Interviewer: What is the target?

Designer: A DUF7674 family protein from Sphingobacterium, possibly just one domain. The site is mostly helical, with tyrosines, leucines and several arginines. Structures and binding verdicts alike are computed, not measured.

Interviewer: The target sequence is: MKKLNYVRASYYIAQHFSAIRMEVKQLRRQRNFAGVLQALINHLRELQTLGDLDLISRHLNYLGRIHAKGNAYVQYLMENLFVRSLRSFQRLVSPEAWQELYRKMPKLFIAVYEKQINEQRIQII

The starting nanobody, numbered sequentially along its chain, is: DVQLVESGGGLVQAGGSLGLSCAASGTIFRKGILGWYRQAPGKQREMVATSFGNGSTYYADSAKGRFTISRDNAKNTVYLQMNSLKPEDTAVYYCNYIVISDNGDARFYWGQGTQVTVSS

Predicted starting complex, target first:
Amino acid sequence: MKKLNYVRASYYIAQHFSAIRMEVKQLRRQRNFAGVLQALINHLRELQTLGDLDLISRHLNYLGRIHAKGNAYVQYLMENLFVRSLRSFQRLVSPEAWQELYRKMPKLFIAVYEKQINEQRIQII
Amino acid sequence: DVQLVESGGGLVQAGGSLGLSCAASGTIFRKGILGWYRQAPGKQREMVATSFGNGSTYYADSAKGRFTISRDNAKNTVYLQMNSLKPEDTAVYYCNYIVISDNGDARFYWGQGTQVTVSS
């Protein structure tokens, strides 16, 4: 099974995320996968202001599948740009909304997120 | 006010070697993602090599076994050692630096590029 490189991952993201499709297509043409991930982060922040938690959950699970199929470059960037951003996203939503999203979140995203939080605690001590 | 400056490009014969460097000012590379990209005439820019913040590396298939990315934090510099060069390696090579703020916002920096020409 061939792993997704960042050009193909960006293609599938553009096909799935209709609201940001043109922005993602432009960033893909620039070979800017980090920019694609920032566009996704911004889009989720917009969706939470509209209260569409179910759509956010569906998007998170789609991105979990992209992550699972991605090569090392795709996986590293998704973990260290997108998943890392979820700490700031948690501050934007109510505790109840976060608990619902977290319960439905891809298991690999949860594992990465918790590892990143634990690294922060060690630095504080 | 981050500036990336590539150097080390030039003309080299096929089978030869060339070392590229990229020095940064206005930042320190420690946690960022560093990369080398190239753009051949008439083609799209492509990733060649990446140095991750955890010390691991990733190479495009076209570069594996021939190119080595490394970094020197004391000199705030990233390197690309290119061996067994082929005419198809002819391109402008760009240094790239990606850093993530604590709130998850990415910052992207690109150098101006250095020309590498491989003659037969």

Each variant builds on the parent, the best design so far. Do F52I, I98R and G104F together hurt or help binding?

Designer: They hurt badly, in the prediction. The parent's CDR2 Phe52 rests against target Tyr73 and Tyr76, while in CDR3, Ile98 meets target Ala34 and Gly104 grazes Leu81 and Ser85. The variant has no reliable pose, so the cause is unclear.

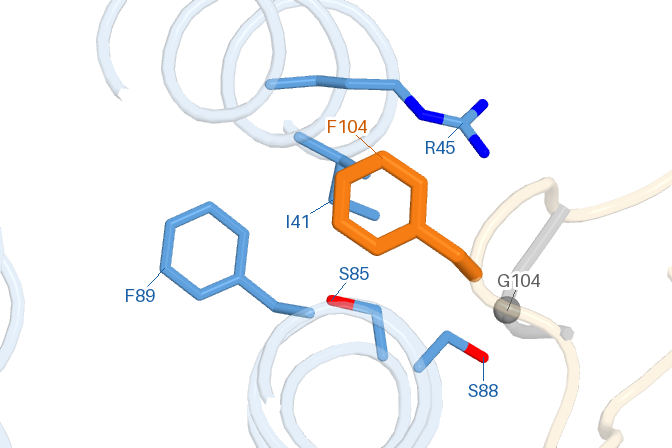
G104F near target Arg45, Ser85 and Ser88, with old side chains gray, new ones orange and target residues blue. In every panel, a dashed line is a polar contact in that particular model; the text follows the consensus of the predictions, so the two can differ.

Interviewer: Is the F52Y, Y58F variant a weaker or stronger partner?

Designer: Far weaker, the prediction suggests, with no dependable pose. Binder Tyr58, in CDR2, hydrogen-bonds to target Asn71 and lies against Ala72 and Tyr73. Losing its hydroxyl, or adding one at 52, could be responsible.

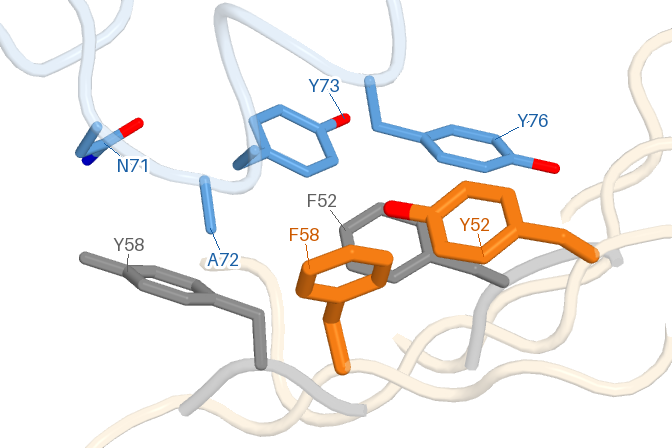
F52Y and Y58F beside target Asn71, Tyr73 and Tyr76.

Interviewer: Is binding worse after F52M, N54T and Y58D?

Designer: Yes, it is predicted to be much worse, and placement is uncertain. Binder Asn54 only brushes target Tyr76, so removing both CDR2 rings seems the likelier cause.

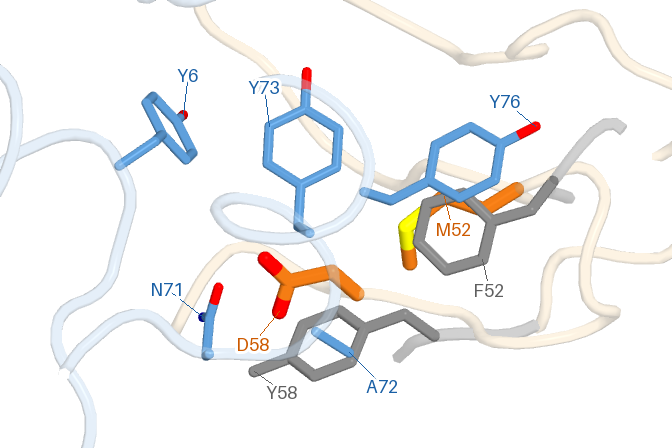
F52M and Y58D near target Ala72, Tyr73 and Tyr76.

Interviewer: A colleague thinks F52L, I100F and F108M weaken binding. True?

Designer: No, predicted binding is comparable, and the parent stays. Leu52 keeps both tyrosine contacts, so a ring seems dispensable there. In CDR3, position 100 moves from target Leu81 and Arg84 to Tyr76, Asn80 and Leu81, and position 108 from Ala34 and Gly35 to Asn32.

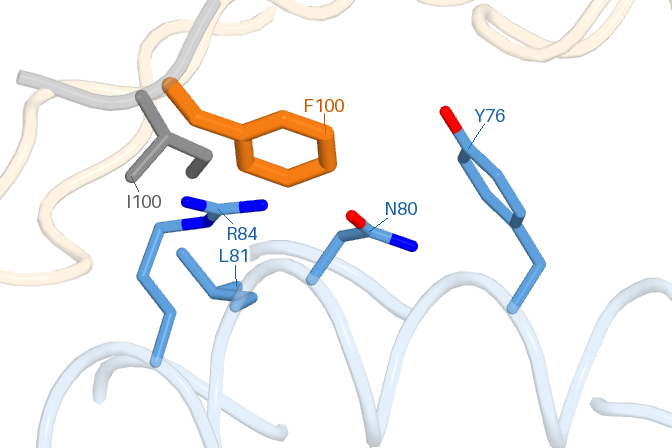
I100F among target Tyr76, Asn80, Leu81 and Arg84.

Interviewer: What do I33K, F52I and I98W do?

Designer: They greatly hurt modelled binding, leaving no trustworthy pose. CDR1's Ile33 sits against target Tyr76 and Leu77, a greasy spot that may reject lysine. Tryptophan might also crowd target Ala34.

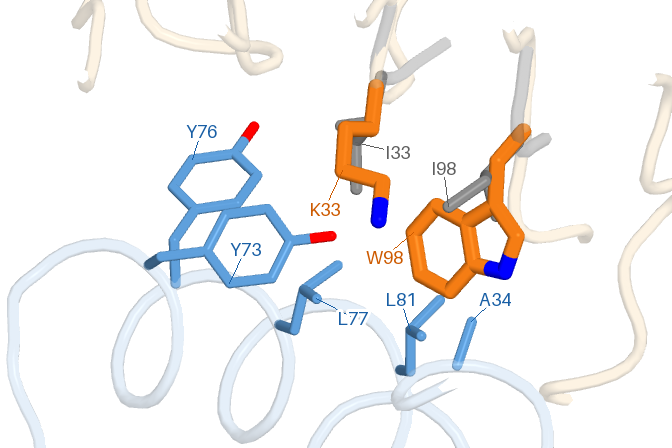
I98W and I33K, overlaid on the parent's pose, near target Ala34, Tyr76 and Leu77.

Interviewer: Weaker or stronger with I33T, D105E and F108K?

Designer: Much weaker, as computed, with the pose unresolved. Threonine offers less hydrophobic surface, glutamate lengthens the CDR3 side chain that pairs with target Arg45, and lysine replaces the ring against Ala34. Any could matter.

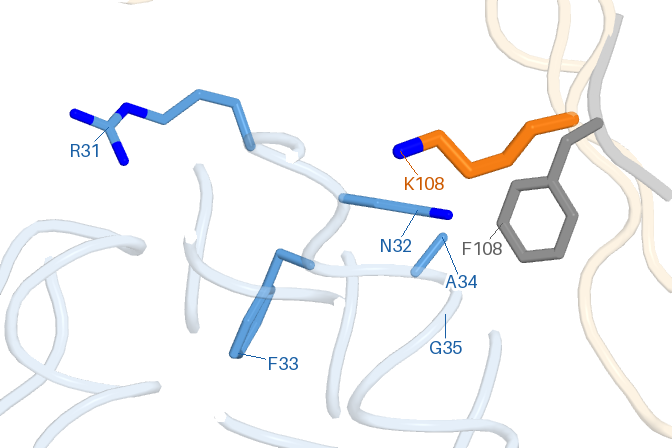
F108K, overlaid on the parent's pose, near target Asn32, Ala34 and Gly35.

Interviewer: Do K31I, N103G and F108E make a worse binder?

Designer: No, it is predicted to bind better, and it becomes the parent. The pose shifts. In CDR1, Lys31 only grazes target Gln123, whereas Ile31 leans on Arg84, perhaps helped by shedding a like charge. The backbone at CDR3's 103 switches its hydrogen bond from target Ser88 to Arg45. Glu108 keeps the Ala34 contact and hydrogen-bonds to Asn32. The changes share the credit.

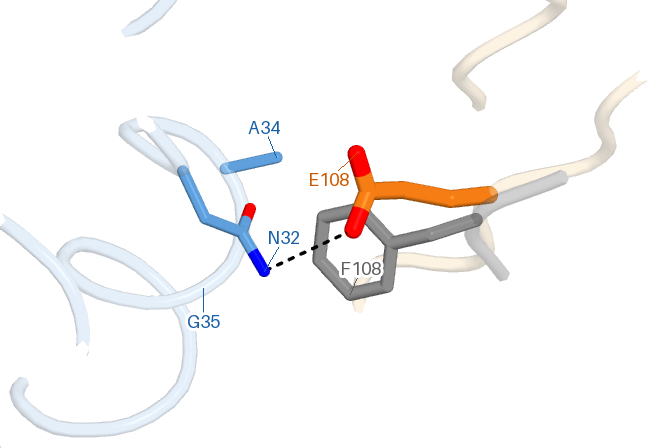
F108E beside target Asn32, Ala34 and Gly35.

Interviewer: My colleague expects poorer binding from I28L, Y58H and A106L. Is that so?

Designer: Yes, far poorer by prediction, with no convincing pose. The parent's CDR1 Ile28 and CDR3 Ala106 make backbone hydrogen bonds to target Ile124 and Gln38, respectively. Ala106 also touches Leu81, where leucine may not fit, and histidine may miss Tyr58's bond to target Asn71.

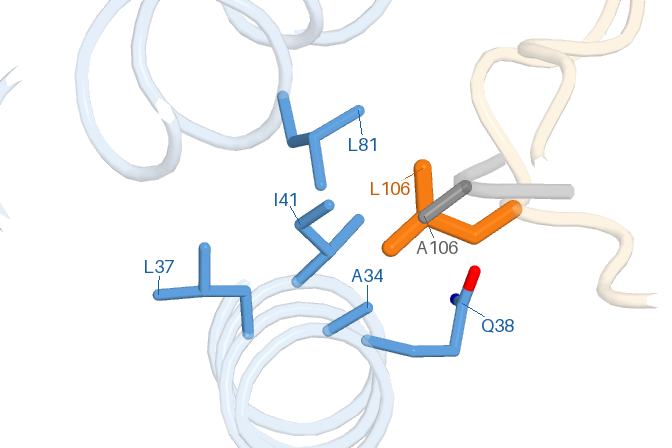
A106L near target Gln38, Ile41 and Leu81.

Interviewer: Do Y58H and G104V help or hurt?

Designer: They hurt predicted binding severely, and no pose is credible. Tyr58 is replaced again, while branched valine could disturb the backbone hydrogen bond from Gly104 to target Arg45.

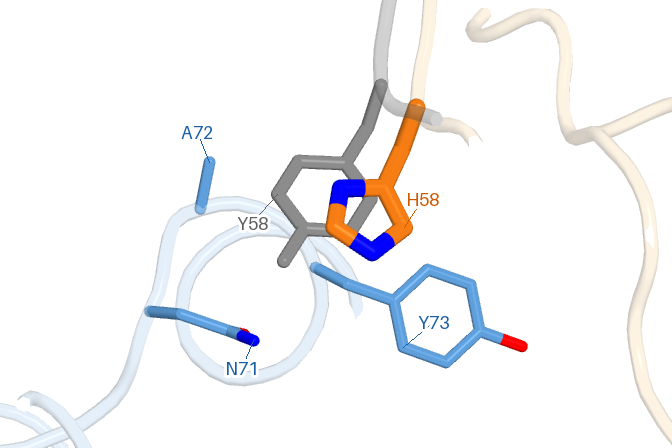
Y58H beside target Asn71, Ala72 and Tyr73.

Interviewer: Do N54D and G104D give a weaker or stronger partner?

Designer: A far stronger one, as modelled, and this is the new parent. Asp104 trades glycine's backbone bond for salt bridges to target Arg87 and Arg91 and a hydrogen bond to Ser88. Asp54 settles against target Tyr76. The pose shifts, taking binder Ile31 from Arg84 to the target's tail, where it touches Ile124 and pairs backbones with Ile125. Charge matching at 104 is a plausible explanation, though neither change appears alone.

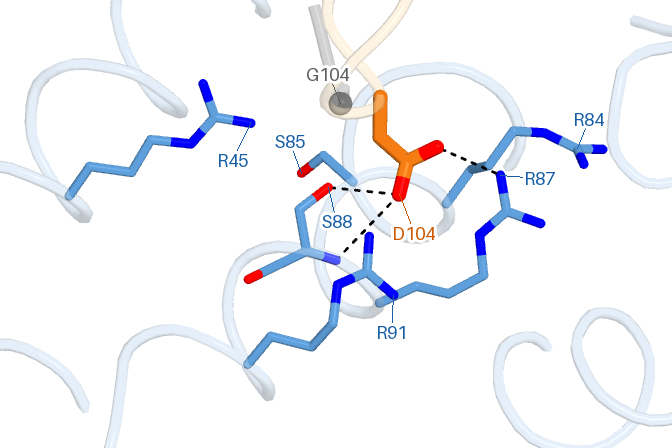
G104D among target Arg87, Ser88 and Arg91.

Interviewer: Is binding worse with R30Y, I100V and D104F?

Designer: Yes, drastically in the model, which finds no firm pose. Phenylalanine cannot make Asp104's salt bridges. Also at stake are CDR1 Arg30's hydrogen bond to target Gln123 and Ile100's contacts with Arg84 and Ile125.

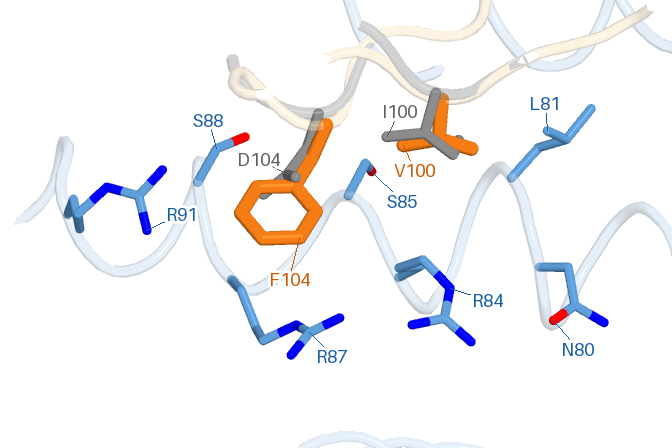
D104F and I100V near target Arg84, Arg87 and Arg91.

Interviewer: My colleague suspects I31K, D54S and D104G weaken it. Do they?

Designer: Yes, predicted binding falls steeply. Gly104 loses both salt bridges and only skims the target. Lys31 keeps the backbone bond to target Ile125 but loses Ile124, and Ser54 hardly reaches Tyr76. This suggests the parent's side chains matter, without separating them.

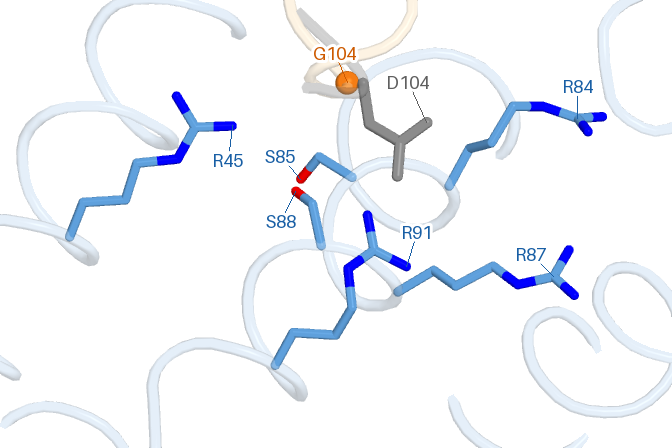
D104G near target Arg87, Ser88 and Arg91.

Interviewer: Help or harm from I31R, D54P and I100N?

Designer: Harm, according to the prediction. The pose shifts, and binder Arg31 leaves the target's tail, gaining a salt bridge to Glu119 but approaching the like-charged Arg84. Pro54 loses target Tyr76, and Asn100 gives up Ile125 while hydrogen-bonding to Leu81 and Arg84. The new polar contacts apparently fail to compensate.

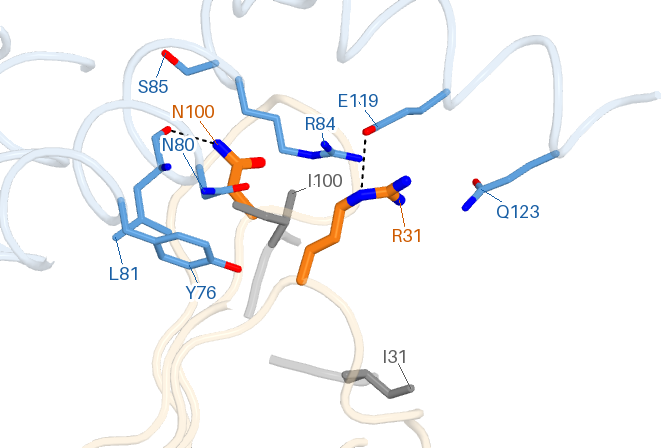
I100N and I31R near target Leu81, Arg84 and Glu119.

Interviewer: Is the F52W, D105S, A106Y variant weaker or stronger?

Designer: Far weaker in the calculation, with no secure placement. Serine cannot keep Asp105's salt bridge to target Arg45. Larger rings may also crowd target Tyr73, Tyr76 and Leu77 around position 52, or Leu81 beside 106.

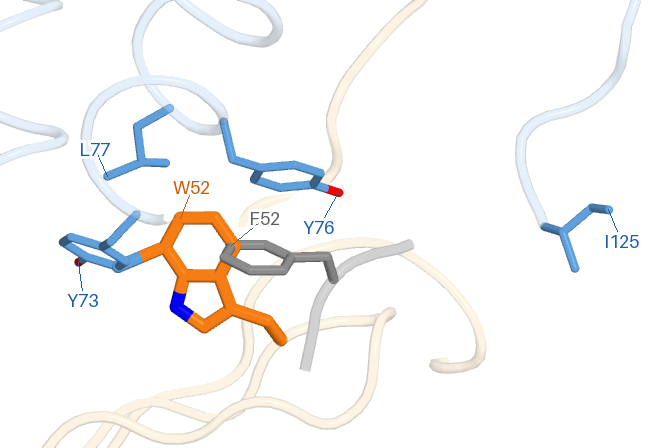
F52W among target Tyr73, Tyr76, Leu77 and Ile125.

Interviewer: Do G53P, D54S and Y58L leave it worse off?

Designer: Yes, much worse in predicted binding, and the pose is undetermined. CDR2's Gly53 pairs backbones with target Ile125, which proline, rigid and lacking an amide hydrogen, could prevent. Leu58 cannot make tyrosine's hydrogen bond to target Asn71.

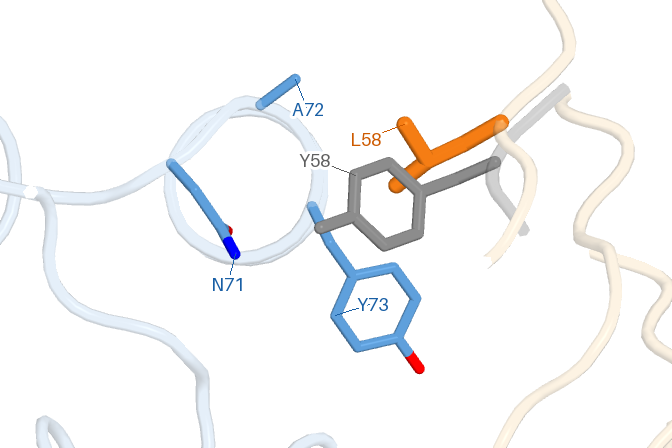
Y58L beside target Asn71, Ala72 and Tyr73.

Interviewer: Is my colleague right that I31L and G53A bind more poorly?

Designer: Yes, the modelled loss is large. Leu31 makes no lasting contact, Ala53's backbone bonds to target Tyr76 instead of Ile125, and binder Ile33 loses Ile125 too. Holding the tail seems to depend on precise shape.

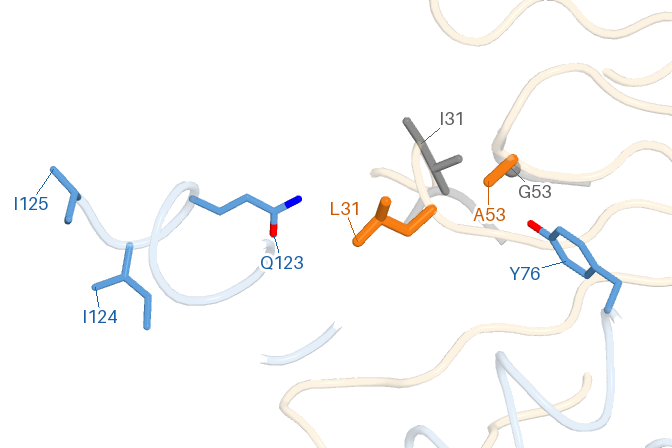
I31L and G53A near target Tyr76, Ile124 and Ile125.

Interviewer: Do F52G and A106E hurt or help?

Designer: They are predicted to hurt greatly, and no clear pose emerges. Glycine removes the side chain against the target's tyrosines, and glutamate could bury a charge beside target Leu81.

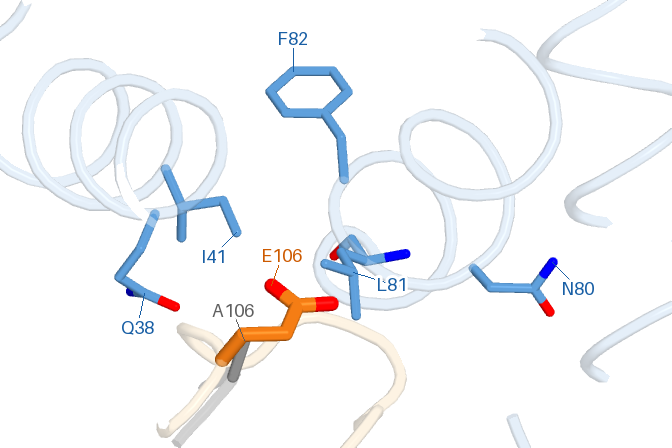
A106E, overlaid on the parent's pose, near target Gln38, Ile41 and Leu81.

Interviewer: Stronger or weaker with I100Y and D104R?

Designer: Expected binding is far weaker. Arg104 has no stable contact, plausibly repelled by the target arginines that aspartate pairs with. Tyr100 hydrogen-bonds to target Tyr76 but leaves Ile125, and binder Ile31 and Ile33 lose the tail as well.

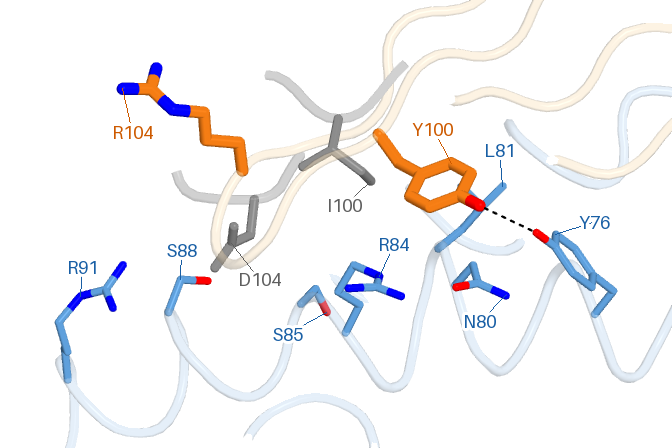
I100Y and D104R near target Tyr76, Arg84 and Arg91.

Interviewer: Which design is best overall?

Designer: The one carrying K31I, N54D, N103G, G104D and F108E, with a confidently modelled interface and far better predicted binding than the start.

Its sequence is: DVQLVESGGGLVQAGGSLGLSCAASGTIFRIGILGWYRQAPGKQREMVATSFGDGSTYYADSAKGRFTISRDNAKNTVYLQMNSLKPEDTAVYYCNYIVISDGDDAREYWGQGTQVTVSS

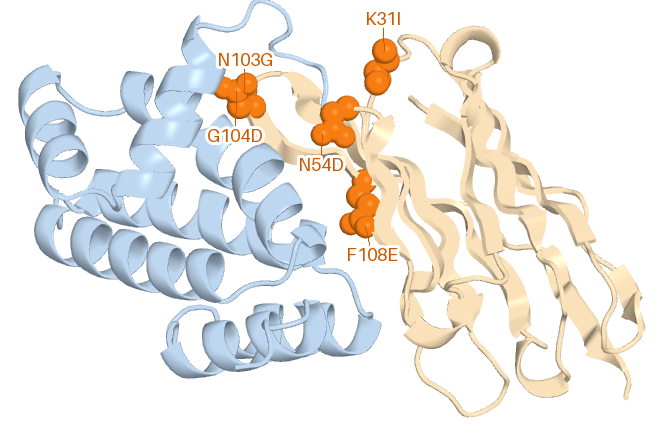
The final complex, target pale blue and binder pale orange, with side chains that differ from the start as orange spheres.

Interviewer: What does this target want from a binder?

Designer: The predictions favor acidic CDR3 residues facing its arginines: Asp104 for Arg87 and Arg91, and Asp105 for Arg45. Alongside them sit small Gly103 and Ala106, and Glu108 bonding to target Asn32.

They also favor hydrophobic cover for target Tyr73, Tyr76 and Leu77 from binder Ile33 and Phe52, where leucine may also serve, with Tyr58 reaching target Asn71. Binder Ile31, Gly53 and Ile100 hold the target's tail.

Since the changes all come in groups, the cautions are inferences: avoid losing the acid at 104, replacing Tyr58, enlarging 53 or 106, and putting positive charge at 31 or 33.